# Editing a minibinder against a Mu transposase-like domain

The surface covered by this 90-residue minibinder was a patch of beta strands and adjoining loops, with aromatic and aliphatic side chains lying among charged ones. It belonged to a bacterial transposase-like Mu C-terminal domain-containing protein. All structures and binding outcomes here were computed, and none was measured in an experiment.

Target sequence: MIDVYFRHLEQLLQQFPTIQSSTLTRKVYNATQGFITGSILFENGCRLDFIEVKDIDVQAKIKYRYQYMDSYQELVFRYDNAPHHQQLKTFPHHKHLPYPYGEQESEEPSLEDVLLEIAQYERREHPYERRVRGQN

Starting binder: PSELLDELIRIFQEYQGSSEVDDGELLRRALRILRRFASRTSDPRTRRDLRALIDFYQDVLKYDDDDDDGSSSSRWFKRLVRSVYRVLRQ

The binder's third helix lay across target Y29 and F35, its fourth helix met target I62, and the connecting loop reached target H84. Each step edited the parent, meaning the best design so far, and was compared with it. Residues belong to the binder unless marked as the target's.

## Step 1: Y57L and D59A

In helix 3, Y57 grazed target Q33, while D59 formed a salt bridge with target K27, hydrogen-bonded to target Y29 and rested against target Y29 and F35. The variant ranked far worse and could not be placed reliably on the target. Losing the well-connected carboxylate was the likelier cause, although neither edit was tried alone.

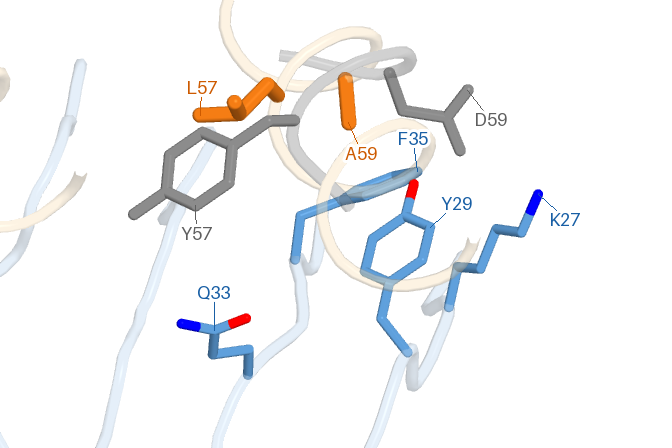
D59A and Y57L beside target K27, Y29, Q33 and F35, with old side chains gray, new ones orange and target residues blue. Throughout, dashed lines are the polar contacts of just the one model drawn; the description keeps to bonds found in a majority of the models.

## Step 2: L53M, R75K and R86K

L53 in helix 3 and R86 in helix 4 only brushed the target. R75, also in helix 4, hydrogen-bonded to the backbone of target N81 and leaned on target P83, near the like charge of target K63. These edits underperformed in silico. No dependable pose emerged, leaving the cause unclear.

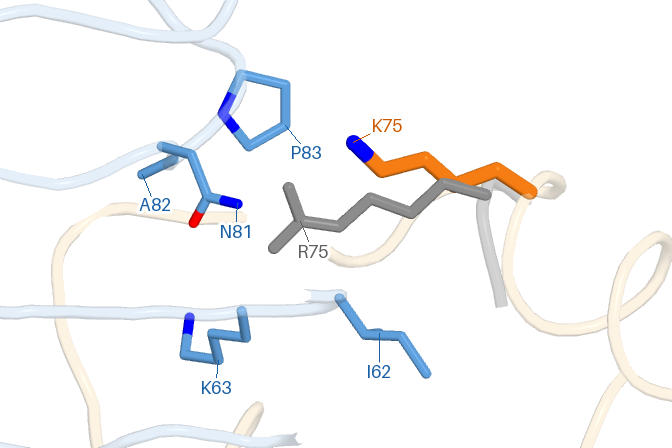
R75K near target K63, N81 and P83.

## Step 3: D64V and D66E

Late in helix 3, D64 formed a salt bridge with target K63, and D66 had no lasting contact. The pair was predicted to improve binding and was carried forward. Neither new residue engaged the target steadily, but W76 gained packing against target V53 while D69 lost contact with target A82. The salt bridge seemed dispensable, though the contacts did not clearly explain the gain.

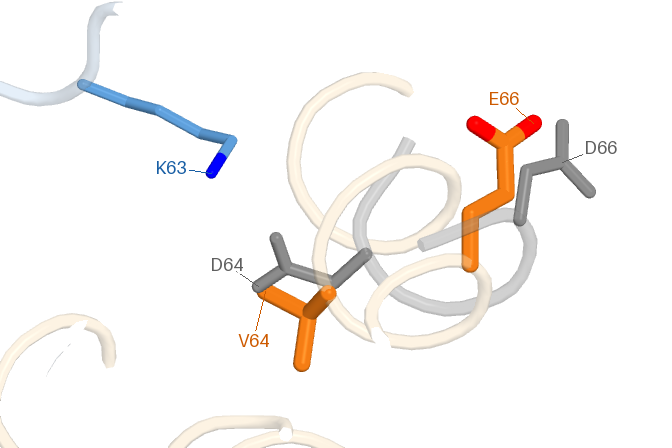
D64V and D66E with target K63.

## Step 4: F56H, D59F and S71D

F56 in helix 3 nestled among target Y29, Q33, G34, F35 and V53. D59 held target K27 and Y29, and loop residue S71 skimmed target P83. The modelled interface deteriorated sharply, leaving no credible pose. Histidine probably suited the largely nonpolar site poorly, and phenylalanine could not replace the charge of D59, but these effects were not separated.

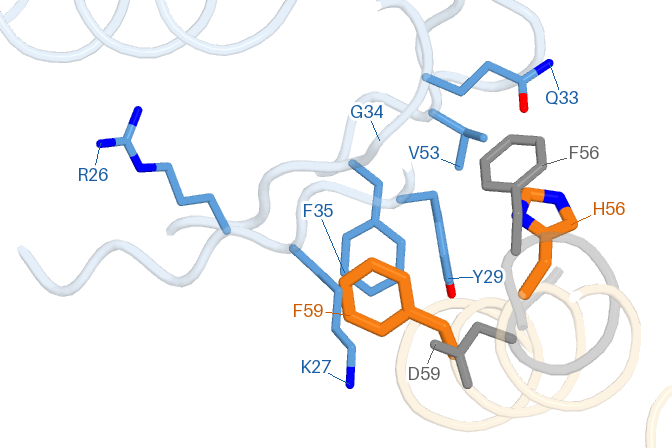
F56H and D59F among target K27, Y29, F35 and V53.

## Step 5: L53T and R75M

L53 lightly touched target N30 and Q33, and R75 engaged target N81 and P83. This combination ranked worse. T53 still grazed target Q33, whereas M75 made no stable contact. Methionine's side chain cannot donate a hydrogen bond to the target backbone, which plausibly explained the loss.

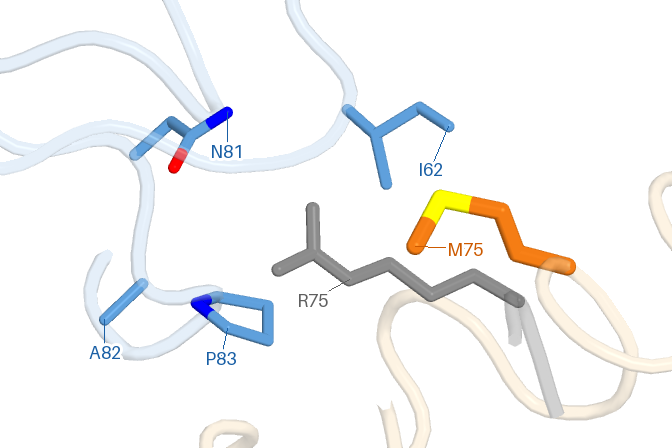
R75M beside target I62, N81 and P83.

## Step 6: L53V, F56W and S71F

L53 and S71 made only glancing contacts, while F56 occupied the site around target G34, F35 and V53. The edits were predicted to impair binding severely. No reliable pose remained to inspect. Tryptophan may have been too bulky for that site, though the other edits could have contributed.

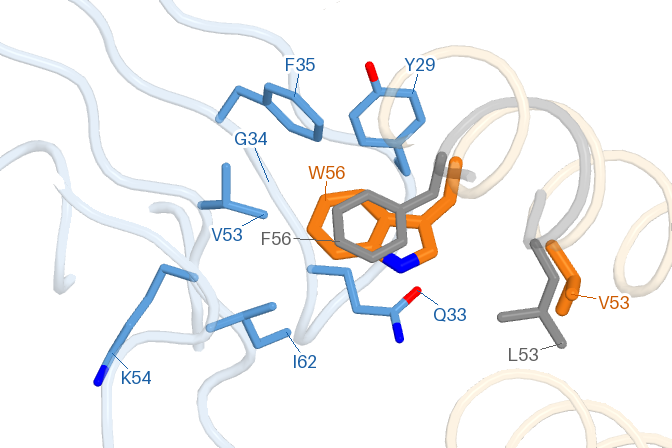
F56W and L53V near target Y29, Q33, G34, F35 and V53.

## Step 7: D55E and R75K

D55 in helix 3 rested on target Y29, and R75 bonded to the backbone of target N81. The variant underperformed its parent in silico. E55 kept the packing and added a salt bridge to target K27, but K75 scarcely reached target I62 and N81. Because lysine retained the positive charge, the result suggested that arginine's reach and multiple hydrogen-bond donors mattered here.

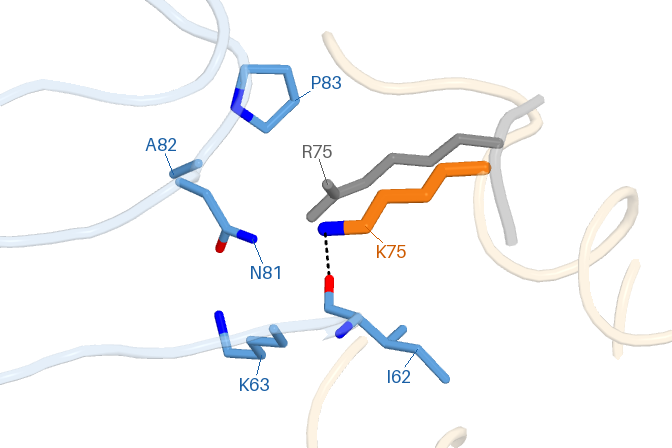
R75K with target I62, N81 and P83.

## Step 8: R79L

R79 in helix 4 lay against target I62. This single edit was predicted to boost binding and entered the parent. L79 kept that contact, and leucine was probably a better partner for a nonpolar isoleucine. Elsewhere, D67 gained a salt bridge to target R65 and R75 released target N81 and P83, so the benefit may not have been purely local.

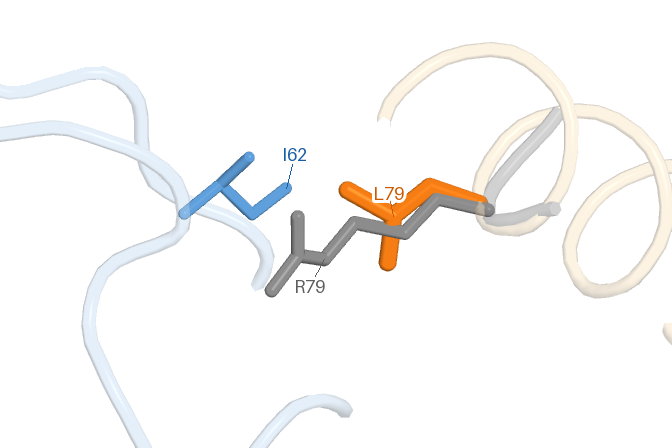
R79L next to target I62.

## Step 9: S83N

S83 in helix 4 hydrogen-bonded to target Q33. With asparagine there, the modelled interface deteriorated. The bond survived, but F56 lost its packing against target G34, and R75 lost a hydrogen bond to the backbone of target I62. The larger side chain may have nudged the binder out of position.

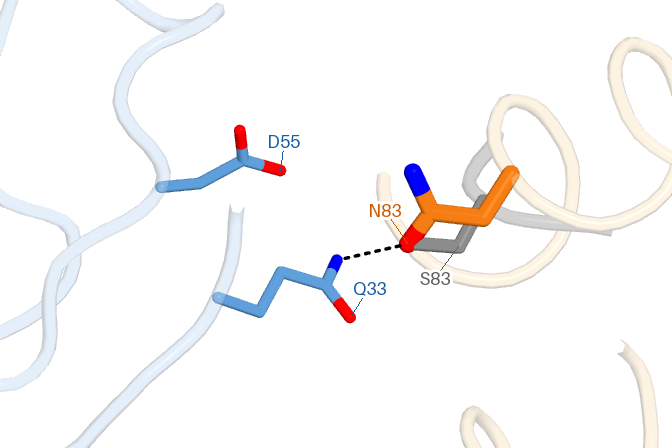
S83N with target Q33 and D55.

## Step 10: A52G, D67E and R86Y

In helix 3, A52 brushed target Y29 and N30, and D67 formed salt bridges with target K63 and R65. R86 by now paired with target D55 and D57. The design ranked far worse. G52 remained peripheral, E67 kept only the bridge to target K63, and Y86 had no persistent contact. Lost charge pairs were a likely cause, and glycine may also have destabilized the helix.

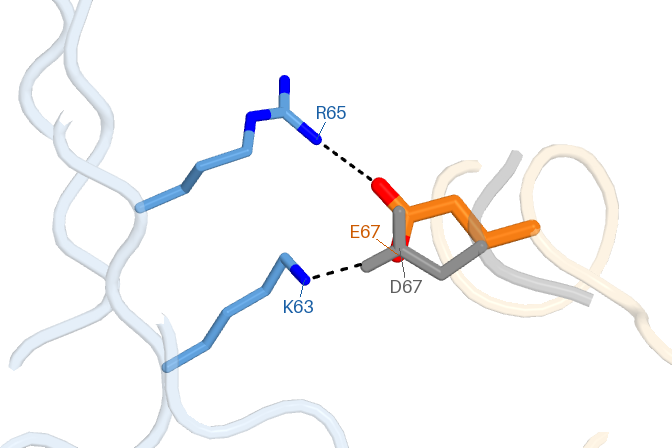
D67E beside target K63 and R65.

## Step 11: A52S, Y63D and W76F

A52 sat loosely by target Y29 and N30. Y63 in helix 3 lay on target F35 and I51, and W76 in helix 4 covered target V53, I62 and K63. The trio outperformed the parent in silico, and all three edits were kept. S52 hydrogen-bonded to target N30, D63 formed a salt bridge with target K63, and F76 packed against target I62 alone. New polar contacts or a better fit of the smaller ring could have accounted for the gain.

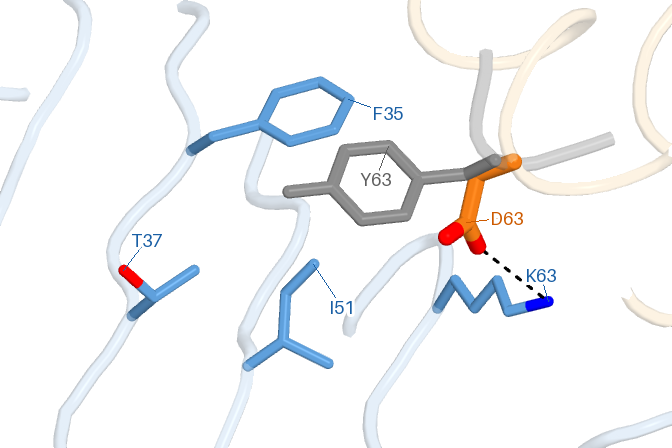
Y63D among target F35, I51 and K63.

## Step 12: D55A

The binder's D55 leaned on target Y29. Predicted binding was essentially unchanged, so the parent stayed. A55 still met the ring, suggesting that this contact needed no carboxylate. Meanwhile, S52 switched its hydrogen bond from target N30 to the backbone of target Y29, and D69 lost its bond to target H84.

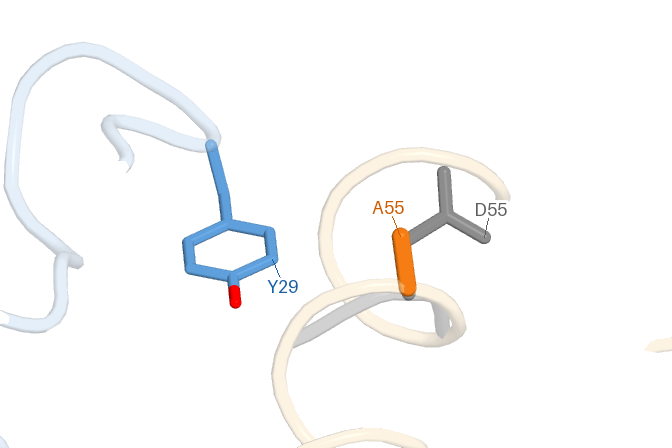
D55A next to target Y29.

## Step 13: D59V and D67H

D59 engaged target K27, Y29 and F35, and D67 paired with target K63 and R65. Replacing both was predicted to diminish binding greatly. V59 only skimmed the two aromatic rings, H67 grazed target H84, and both F56 and V60 came away from target F35. The two acids may therefore have helped seat the helix's nonpolar face, though their individual shares were unknown.

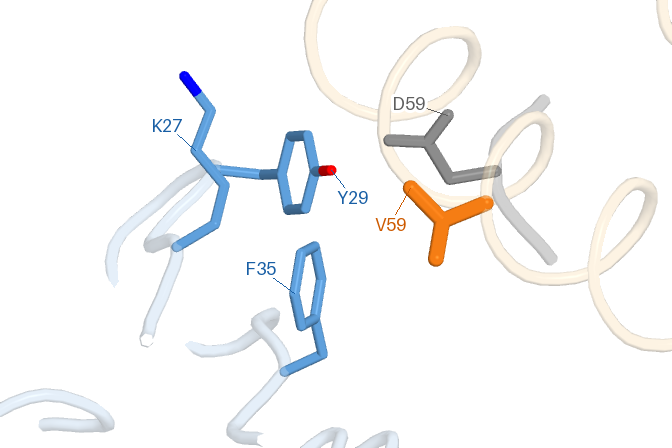
D59V near target K27, Y29 and F35.

## Step 14: L53T

L53 made only slight contact with target Q33. The variant ranked about level with the parent and was not kept. T53 stayed marginal, near target N30 and Q33. Although the parent had since changed, this pointed to R75M as the costly edit in step 5.

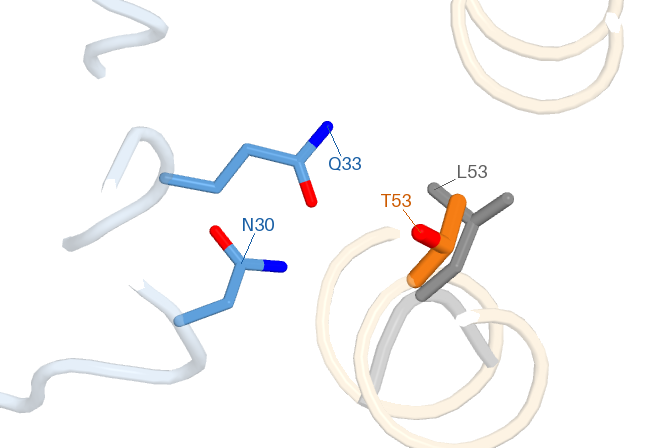
L53T beside target N30 and Q33.

## Step 15: D68F and D69A

In the loop, D68 had no regular partner, while D69 touched and hydrogen-bonded to target H84. The modelled interface held about even, and the parent was retained. F68 settled against target A82 and P83 while A69 disengaged, so one contact may have offset the other.

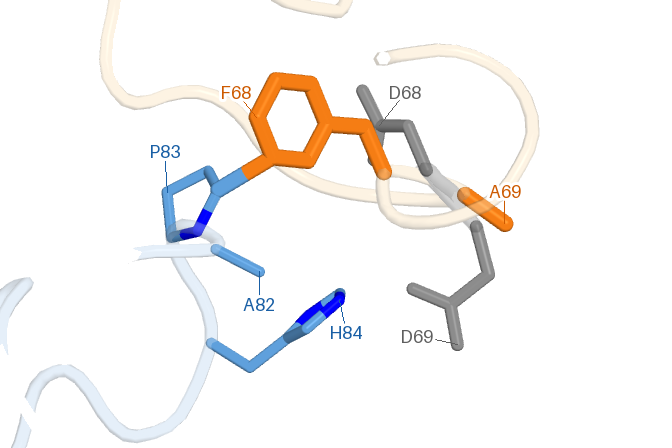
D68F and D69A with target A82, P83 and H84.

## Step 16: S52Q and D63Y

S52 hydrogen-bonded to target N30, and D63 paired with target K63. In silico the variant roughly matched the parent, which stayed in place. Q52 rested on target Y29 and N30, Y63 covered target F35, I51 and K63, and S71 gained a hydrogen bond to the backbone of target P83. Packing apparently could substitute for the polar contacts. This also hinted that W76F contributed in step 11, though it was never isolated.

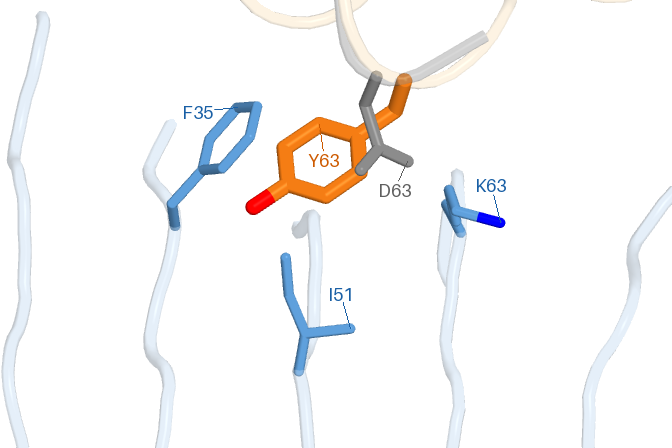
D63Y among target F35, I51 and K63.

## The resulting design

The best design came from step 11 and ranked far better than the start, with a confidently predicted interface. It carried A52S, Y63D, D64V, D66E, W76F and R79L.

Final binder: PSELLDELIRIFQEYQGSSEVDDGELLRRALRILRRFASRTSDPRTRRDLRSLIDFYQDVLKDVDEDDDGSSSSRFFKLLVRSVYRVLRQ

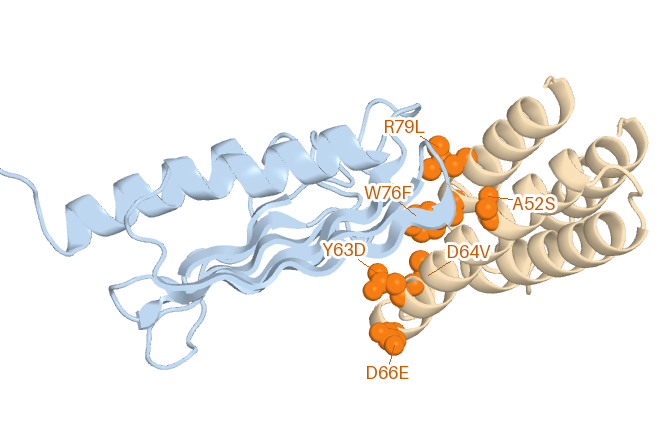
The whole final complex, with the target pale blue, the binder pale orange and side chains that differ from the start as orange spheres.

## What this target wants from a binder

On helix 3, the predictions favored phenylalanine at 56 against target Y29, G34, F35 and V53, with aspartates at 59 for target K27 and Y29 and at 67 for target K63 and R65. On helix 4, they favored nonpolar F76 and L79 against target I62, arginine at 75 to bond with the target backbone, a small serine at 83 for target Q33, and arginine at 86 for target D55 and D57. Of these preferences, only those at 79 and 83 rested on single edits.

Positions 52, 53, 55, 63, 68 and 69 tolerated some variation. The changes to avoid, by these predictions, were asparagine at 83, lysine or methionine at 75, and above all the replacement of F56, D59 or D67, since every combination that altered one of those ranked far worse.